Antibody variants against the lineage-specific thermal regulator protein

The target is the lineage-specific thermal regulator protein, or possibly one domain of it, with this sequence: MRQTPPRKPDALQGTLDLLVLKTLSLGPEHGYGIAAHVQRASDDLLRMEEGSLYPALHRMEQAGWITASWQITDNNRRARVYRLARAGHKRLSDEQARWDRLADGVGRVMRFA

The site spans helices, strands and their connecting loops. The binder is an antibody Fv, whose heavy and light chains start as: VH: QVQLQESGPGLVKPSETLSLTCTVSGFSVNYYAWHWVRQAPGKGLEWLGVIDTSGSTLYNTPFTSRLTISVDTSKNQFSLKLSSVTAADTAVYYCARLGTYEENHWGQGTLVTVSS VL: EIVLTQSPDFQSVTPKEKVTITCRASQSIDDYLHWYQQKPDQSPKLLIKHASELESGIPSRFSGSGSGTDFTLTINSLEAEDAATYYCQQLYSIRYTFGQGTKLEIK

The predicted pose of the binder on its target:
Amino acid sequence: MRQTPPRKPDALQGTLDLLVLKTLSLGPEHGYGIAAHVQRASDDLLRMEEGSLYPALHRMEQAGWITASWQITDNNRRARVYRLARAGHKRLSDEQARWDRLADGVGRVMRFA
Amino acid sequence: QVQLQESGPGLVKPSETLSLTCTVSGFSVNYYAWHWVRQAPGKGLEWLGVIDTSGSTLYNTPFTSRLTISVDTSKNQFSLKLSSVTAADTAVYYCARLGTYEENHWGQGTLVTVSS
Amino acid sequence: EIVLTQSPDFQSVTPKEKVTITCRASQSIDDYLHWYQQKPDQSPKLLIKHASELESGIPSRFSGSGSGTDFTLTINSLEAEDAATYYCQQLYSIRYTFGQGTKLEIK
Repeated sequence: MRQTPPRKPDALQGTLDLLVLKTLSLGPEHGYGIAAHVQRASDDLLRMEEGSLYPALHRMEQAGWITASWQITDNNRRARVYRLARAGHKRLSDEQARWDRLADGVGRVMRFA
Repeated sequence: QVQLQESGPGLVKPSETLSLTCTVSGFSVNYYAWHWVRQAPGKGLEWLGVIDTSGSTLYNTPFTSRLTISVDTSKNQFSLKLSSVTAADTAVYYCARLGTYEENHWGQGTLVTVSS
Repeated sequence: EIVLTQSPDFQSVTPKEKVTITCRASQSIDDYLHWYQQKPDQSPKLLIKHASELESGIPSRFSGSGSGTDFTLTINSLEAEDAATYYCQQLYSIRYTFGQGTKLEIK
């Protein structure tokens, strides 16, 4: 019988969180819009599943990085709309800077002969 | 630098379709959400709608039956069509990038007059 | 729809004075509000983002405050070049709206 390897949730959550925060820096979005943006912007290299996205959105809301509210959309239906909060913008900026430094450092090591 | 430039006819006849194009320089149109805003002479700013990177649109409620926003990735442009125009649609039309924390970028605006 | 009501609609002001413009939202929008300046025949220029964050390149005489429903744009020591129309804008809703504008003239 095949067994699923253990997940590494901190690394996966950090990547998911960064992508969500970046998406919301462009403006308010509902959950489907966030997922669609990440997939399109990555040229289909990344895909967000509902089972991963919505727990992450809840966690980020509890952390104060994003805010959410129900809003009426076209056809009189409700959607939960998410917005980047000030703390989330700071988190995004800090993590982007850390990611850029990591990428530079890895690149320097990879060029060693 | 990001630059946005509106183009299209400055005069449109009543009942016809107003059609404008925004040419984006310095960035790919695929990576941002793009907005249209208008301003009637002597009046305030009126948000018309947005198109996101997935191609999904959202329009200001009074315009949902008349407004179409679209993207042409091969030309790095996005466009506005407003059907069945009247004199009330005479305005300066702006294309814009309007984010929560991203830098705002506005085109210089183009006047469209609806007149016989 | 979230309605933004600015006050006053128009104000004639003396250089070097302090000017206060208010924006009231029809519902709480937390701090998701921008302020713009627009001079005649120009596109709007962002001054303040997220209620209180001064945009890069904007003079420090401009400041913003408020959250929830009541917001204020303040110009300390007004200069002649500040004659313009000022707009607030909310980004709380996926459908953006603008205030009706406040026109400032210099005496």

Numbering runs sequentially along each chain, and binder residues are marked heavy or light. The heavy chain mainly faces target Ser25, Leu26 and Glu29 and the helix bearing His37. The light chain covers target Pro28, the stretch from Thr67 to Asp74, and Arg83 to Arg86.

All structures and outcomes here are computed predictions, and none comes from an experiment. Each variant makes one substitution in the template, the best design so far, and replaces it only if predicted to bind better.

1. What is your best estimate: does changing light histidine 50 to tryptophan strengthen, weaken or preserve binding? It weakens it, by this prediction. This CDR-L2 position keeps its backbone hydrogen bond to target Arg86, and the larger ring adds packing on target Leu84, Ala85, Arg86 and His89. Elsewhere, however, hydrogen bonds vanish between heavy Glu102 and target Ser25 and between light Tyr92 and target Ser69. The added bulk may shift how the antibody sits.

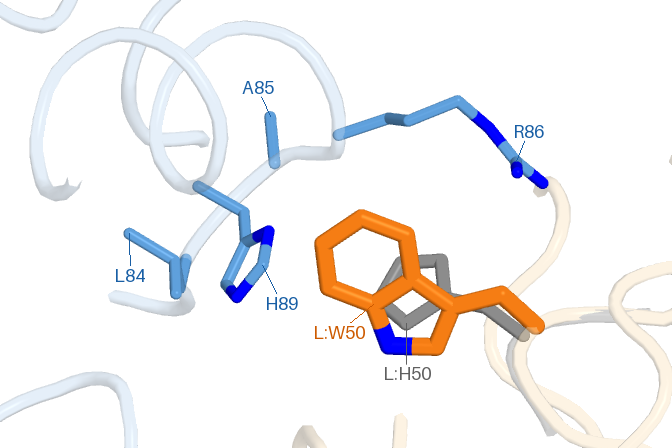
Light histidine 50 to tryptophan, with the old side chain gray, the new one orange, and target Leu84, Ala85, Arg86 and His89 blue. The close-ups each come from a single predicted structure, whose polar contacts are dashed; the discussion ignores those that don't recur across predictions.

2. After changing heavy tyrosine 101 to glutamate, does the antibody bind more or less avidly? Far less avidly, the model predicts. In CDR-H3, the tyrosine rests against target Leu84 and His89 and shares a backbone-to-backbone hydrogen bond with target Ser25. The glutamate variant cannot be placed reliably, so its contacts are unknown. A charged carboxylate is probably a poor replacement for an aromatic face on this patch.

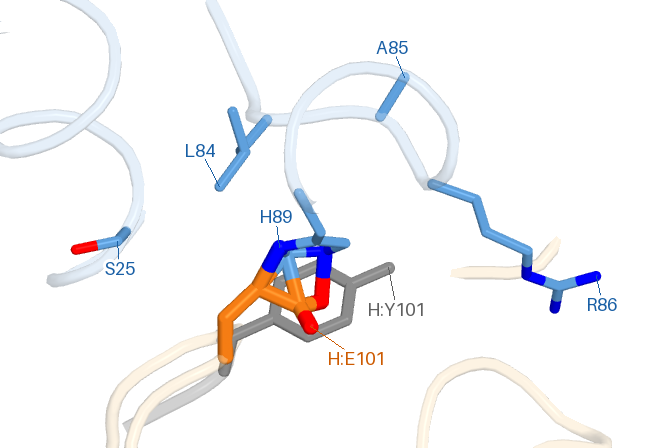
Heavy tyrosine 101 to glutamate, with target Ser25, Leu84 and His89.

3. Would you expect changing light isoleucine 94 to threonine to loosen the antibody's hold? No, the predicted hold is about the same. Either CDR-L3 residue packs against target Pro28 and Val81 and hydrogen-bonds through its backbone to target Gln71. Threonine branches close to the backbone as isoleucine does, which may preserve the fit.

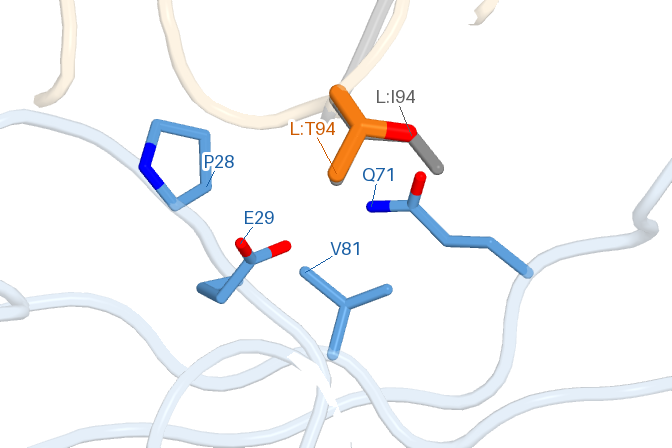
Light isoleucine 94 to threonine, with target Pro28, Gln71 and Val81.

4. True or false: the heavy glycine 99 to alanine variant binds less tightly than the template. False; it is predicted to bind more tightly. Glycine in CDR-H3 only grazes target Ser25 and Leu26, whereas alanine sets its methyl group against that leucine. Light His50 gains a hydrogen bond to the backbone of target Leu84, though light Glu53 and light Arg95 lose salt bridges. Added nonpolar contact and a stiffer loop are plausible reasons for the gain. This variant becomes the template.

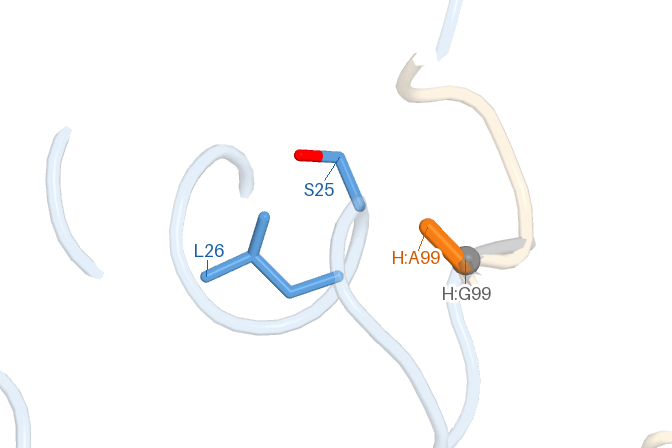
Heavy glycine 99 to alanine, with target Ser25 and Leu26.

5. Would one anticipate the light serine 93 to threonine variant to bind less well than the template? No, comparable binding is predicted. In the current template, this CDR-L3 serine just brushes target Pro28 and Gln71. Threonine packs against the glutamine, and light Glu53 regains its salt bridge with target Arg86, but light His50 loses its bond to target Leu84. These shifts may offset one another.

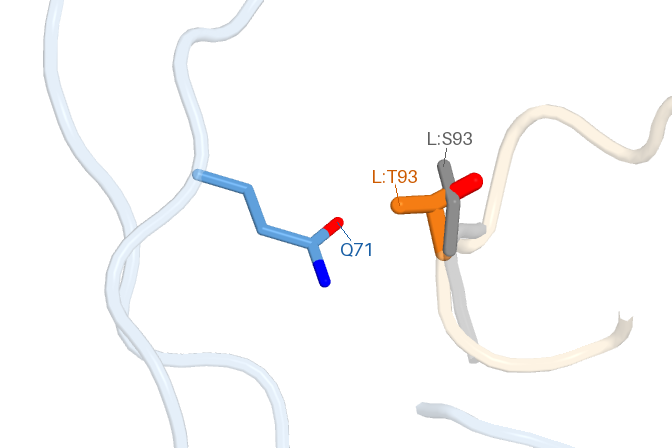
Light serine 93 to threonine, with target Gln71.

6. Does changing heavy leucine 58 to valine improve, impair or maintain binding? It likely maintains it, as modelled. The CDR-H2 leucine makes only glancing contact with target Thr73 and Asp74, and the shorter valine makes no consistent contact. There seems to be little here to lose.

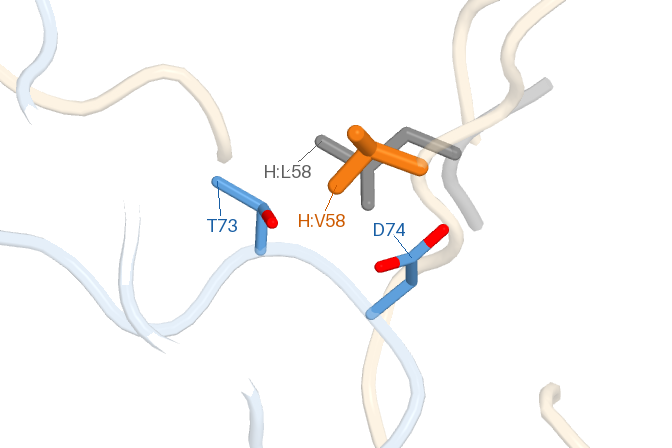
Heavy leucine 58 to valine, with target Thr73 and Asp74.

7. By your best estimate, does changing light tyrosine 32 to asparagine strengthen, weaken or preserve binding? It weakens it, by the computed estimate. The CDR-L1 tyrosine lies against target Arg83 and Leu84 and hydrogen-bonds to target Thr67 and the Leu84 backbone. Asparagine scarcely reaches the arginine, and light Tyr92 also loses its backbone bond to target Gln71. Although asparagine is polar, it apparently lacks the length and flat surface this strand region calls for.

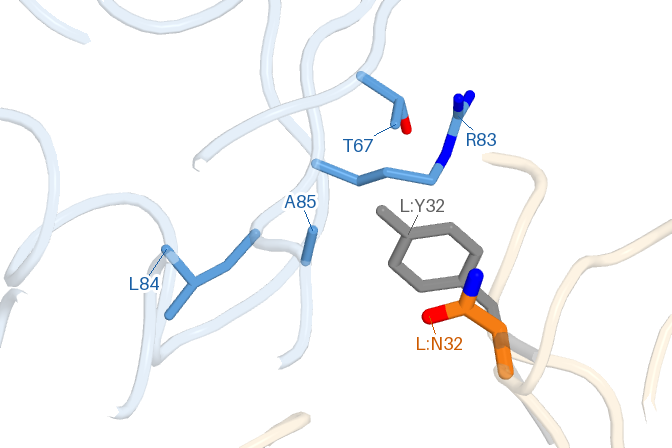
Light tyrosine 32 to asparagine, with target Thr67, Arg83 and Leu84.

8. After changing heavy alanine 33 to tyrosine, is binding more or less avid? More avid, according to the prediction. Alanine at this CDR-H1 position has no lasting contact with the target. Tyrosine reaches across to pack against target Leu26 and hydrogen-bond to target Glu29, while light Glu53 recovers its salt bridge with target Arg86. A ring with a polar tip seems well suited to a leucine lying near an acid. The substitution is carried forward.

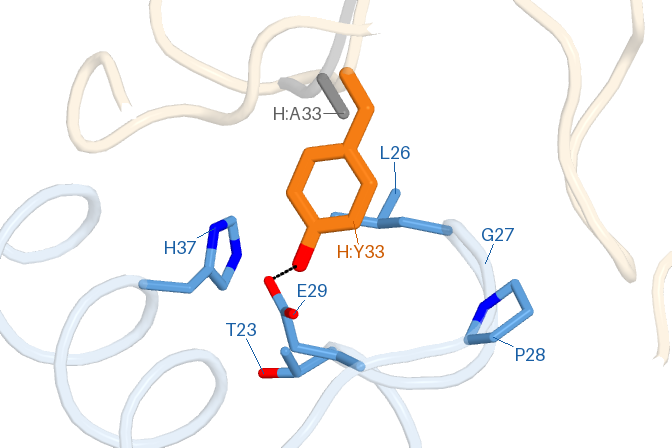
Heavy alanine 33 to tyrosine, with target Leu26, Glu29 and His37.

9. Would you expect changing heavy tyrosine 31 to leucine to loosen the hold on the target? No, the modelled hold is essentially unchanged. Both side chains sit against target Ala41 from CDR-H1. This small nonpolar spot on the helix appears to accept an aliphatic group as readily as a ring.

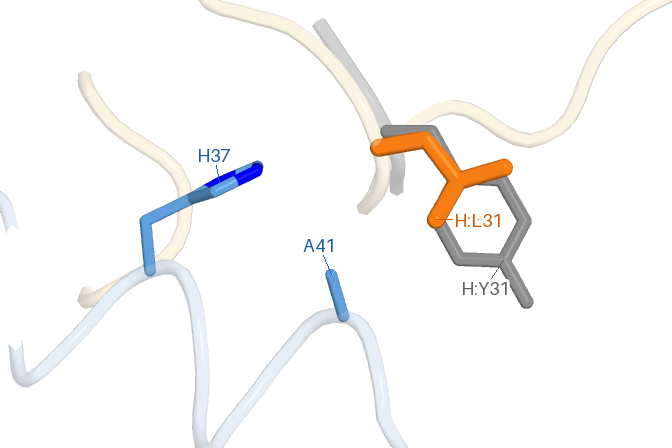
Heavy tyrosine 31 to leucine, with target His37 and Ala41.

10. True or false: the light leucine 91 to tyrosine variant binds less tightly than the template. False; tighter binding is predicted. Both CDR-L3 residues only skim target Pro28 and Arg83, so direct contacts do not explain the result. Elsewhere, heavy Thr100 gains a hydrogen bond to the backbone of target Ser25, while heavy Ala99 and heavy Glu102 lose packing and light Ser52 loses a hydrogen bond. The variant becomes the template.

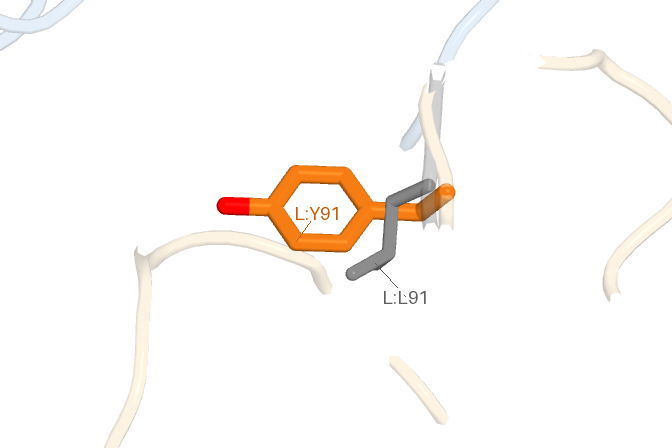
Light leucine 91 to tyrosine, with no target residue near enough to be drawn.

11. Would one anticipate the light tyrosine 96 to valine variant to bind less well than the template? Yes, weaker binding is predicted. The CDR-L3 tyrosine packs against target Pro28, whereas valine keeps no regular contact with the target. Heavy Thr100 also loses its newly gained hydrogen bond. Aromatic rings pair well with proline, and fresh packing elsewhere, including light Ile94 on the same proline, apparently cannot compensate.

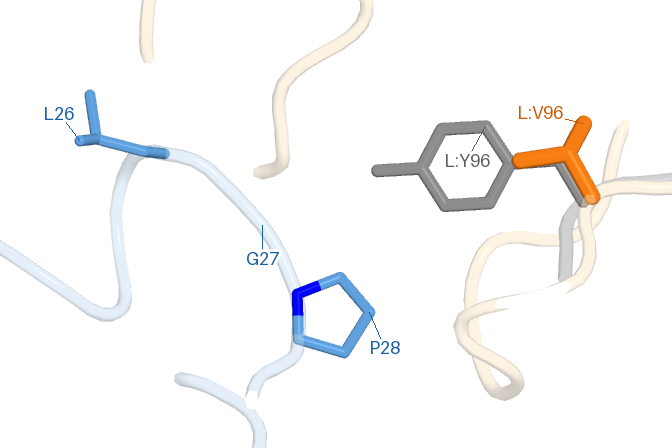
Light tyrosine 96 to valine, with target Leu26, Gly27 and Pro28.

12. Would you estimate that changing heavy threonine 100 to serine improves, impairs or maintains binding? It likely maintains it, by this prediction. Serine keeps the backbone-to-backbone hydrogen bond between CDR-H3 and target Ser25. Threonine's side-chain bond to that residue is lost, but neighboring heavy residues gain packing on target Ser25 and Leu26. The backbone pairing may matter more than which small hydroxyl residue supplies it.

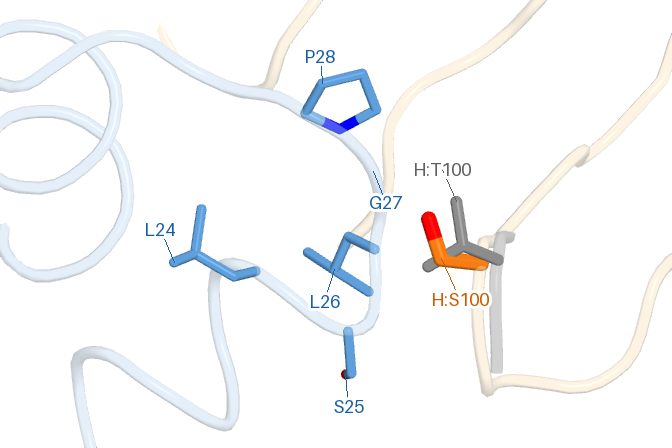
Heavy threonine 100 to serine, with target Leu24, Ser25 and Leu26.

13. What is your best estimate: does changing heavy tyrosine 33 to arginine strengthen, weaken or preserve binding? It preserves it, as computed. In the current template, tyrosine's contact is with target Leu26. Arginine keeps this, adds packing on target Gly27, hydrogen-bonds to the backbone of target Gly27 and Pro28, and forms a salt bridge with target Glu29. The cost of stripping water from a flexible, charged side chain may cancel these additions. Tyrosine stays.

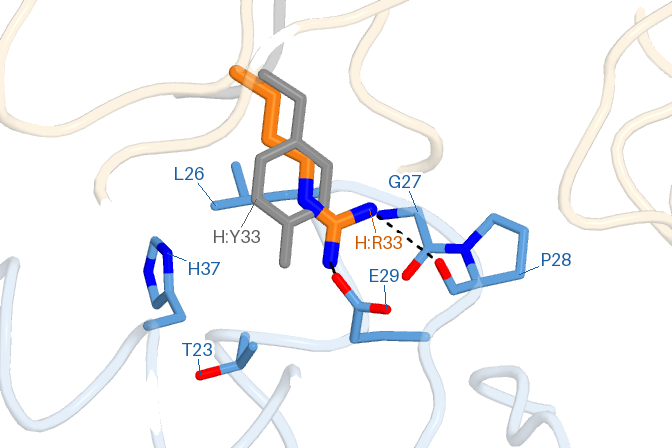
Heavy tyrosine 33 to arginine, with target Leu26, Gly27, Pro28 and Glu29.

14. After changing heavy aspartate 52 to arginine, does the antibody bind more or less avidly? More avidly, the model suggests. Aspartate in CDR-H2 puts a negative charge close to target Glu29. Arginine instead lies along that glutamate and forms salt bridges with it and with target Asp74, while light Ile94 gains packing on target Thr73. Turning repulsion into attraction probably accounts for the gain, and the substitution joins the template.

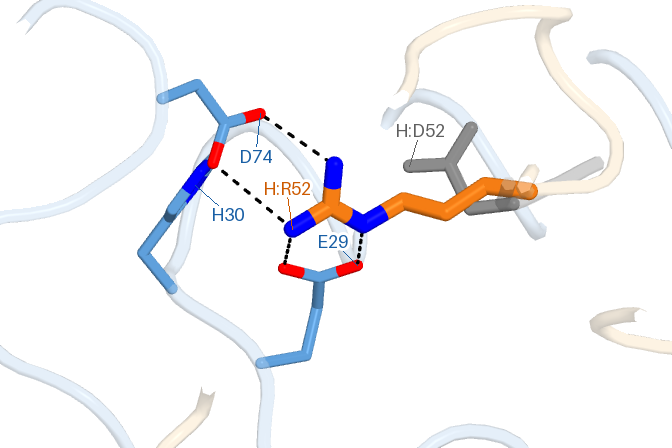
Heavy aspartate 52 to arginine, with target Glu29, His30 and Asp74.

15. Would you expect changing heavy threonine 57 to histidine to loosen the antibody's hold? No, the computed hold is much the same. Threonine and histidine alike make only marginal contact with target Asp74. This CDR-H2 position seems too peripheral for the exchange to matter.

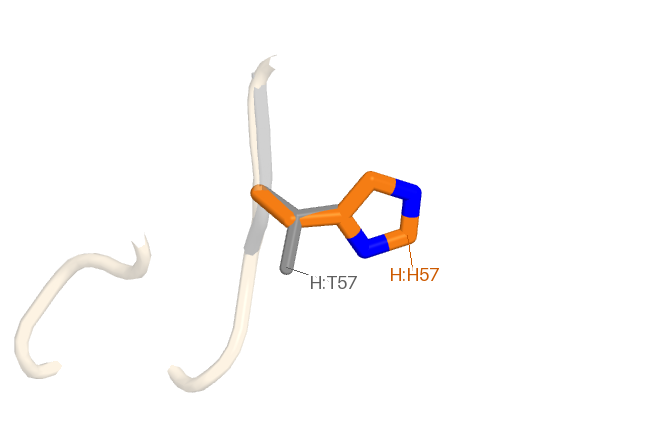
Heavy threonine 57 to histidine, with no target residue near enough to be drawn.

16. True or false: the light histidine 50 to glutamate variant binds less tightly than the template. False; predicted binding is roughly equal. Glutamate retains the backbone hydrogen bond to target Arg86, packs against that residue, and adds hydrogen bonds to its backbone and to target His89. In exchange, packing is lost between heavy Tyr101 and target Leu84 and between light Glu53 and target Arg86. The position seems to accommodate a medium-sized polar residue better than tryptophan.

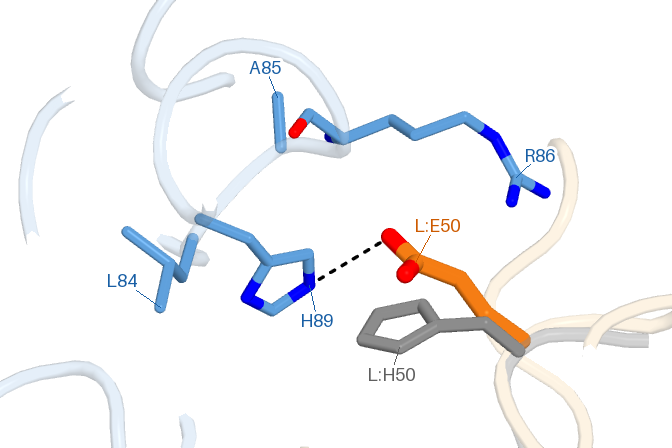
Light histidine 50 to glutamate, with target Leu84, Arg86 and His89.

17. Would one anticipate the heavy tyrosine 32 to histidine variant to bind less well than the template? No, similar binding is expected. Either ring at this CDR-H1 position leans on target Leu26. The smaller ring appears to supply enough surface, with no evident need for tyrosine's hydroxyl.

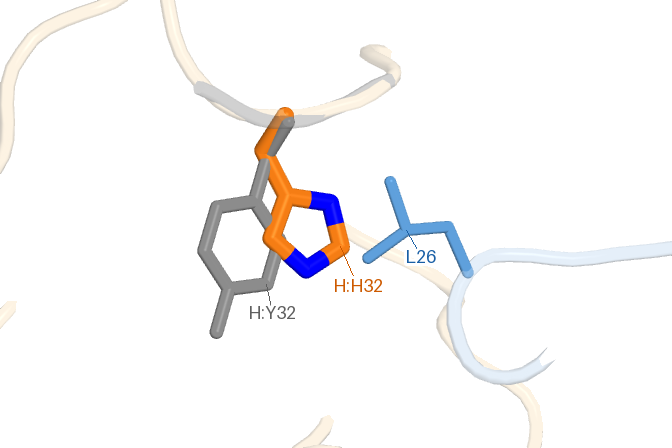
Heavy tyrosine 32 to histidine, with target Leu26.

18. Does changing heavy serine 56 to histidine improve, impair or maintain binding? It likely maintains it, according to the model. The CDR-H2 serine hardly meets target Asp74. Histidine packs against target Tyr32, but heavy Arg52 gives up its packing on target Glu29, so one contact may simply be traded for another. The template is unchanged.

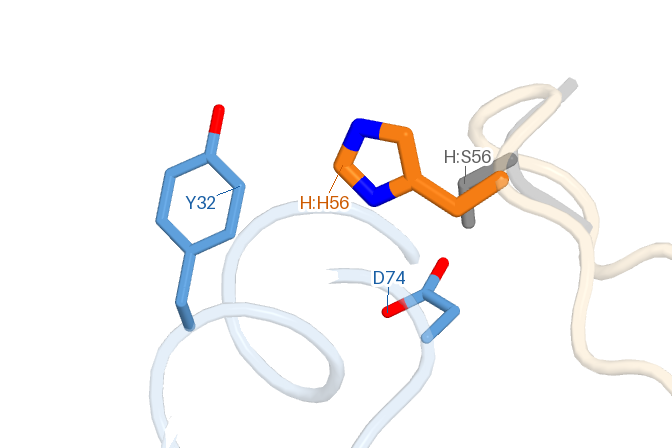
Heavy serine 56 to histidine, with target Tyr32 and Asp74.

The best design overall is variant 14, which combines heavy glycine 99 to alanine, heavy alanine 33 to tyrosine, light leucine 91 to tyrosine and heavy aspartate 52 to arginine. It is predicted to bind far better than the starting design, and its interface is modelled with confidence. Its sequence is: VH: QVQLQESGPGLVKPSETLSLTCTVSGFSVNYYYWHWVRQAPGKGLEWLGVIRTSGSTLYNTPFTSRLTISVDTSKNQFSLKLSSVTAADTAVYYCARLATYEENHWGQGTLVTVSS VL: EIVLTQSPDFQSVTPKEKVTITCRASQSIDDYLHWYQQKPDQSPKLLIKHASELESGIPSRFSGSGSGTDFTLTINSLEAEDAATYYCQQYYSIRYTFGQGTKLEIK

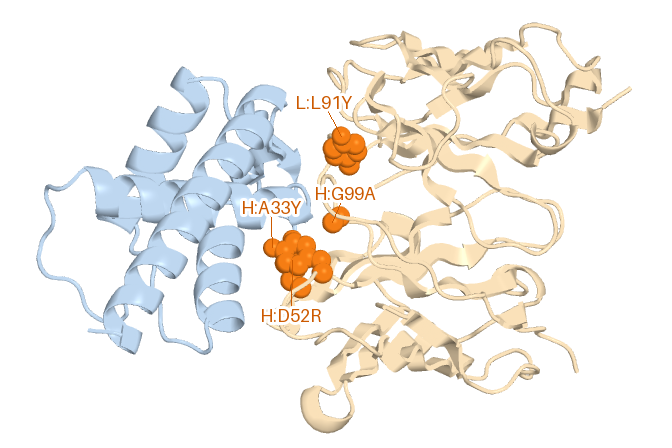
The whole final complex, with the target pale blue, the binder pale orange, and side chains that differ from the start as orange spheres.

Against this target, the predictions favor aromatic anchors: heavy Tyr101 on target Leu84 and His89, light Tyr32 on target Arg83 and Leu84, and light Tyr96 on target Pro28. Near target Leu26, they prefer alanine to glycine at heavy 99, and a long side chain with a polar tip, tyrosine or arginine, at heavy 33. Heavy 52 does better with a positive charge that reaches target Glu29 and Asp74. Tyrosine is also favored at light 91, for reasons that remain unclear.

Other modelled contacts persist without being tested by substitution. These include salt bridges from heavy Glu102 to target Lys22 and from light Asp31 and Glu53 to target Arg86, along with backbone hydrogen bonds from light Tyr92 to target Gln71 and Arg83. Heavy 31, 32, 56, 57, 58 and 100 and light 93 and 94 tolerate the alternatives tried.

The predictions argue against an acid at heavy 52, tryptophan's bulk at light 50, short replacements for the tyrosines at light 32 and 96, and above all glutamate in place of the ring at heavy 101.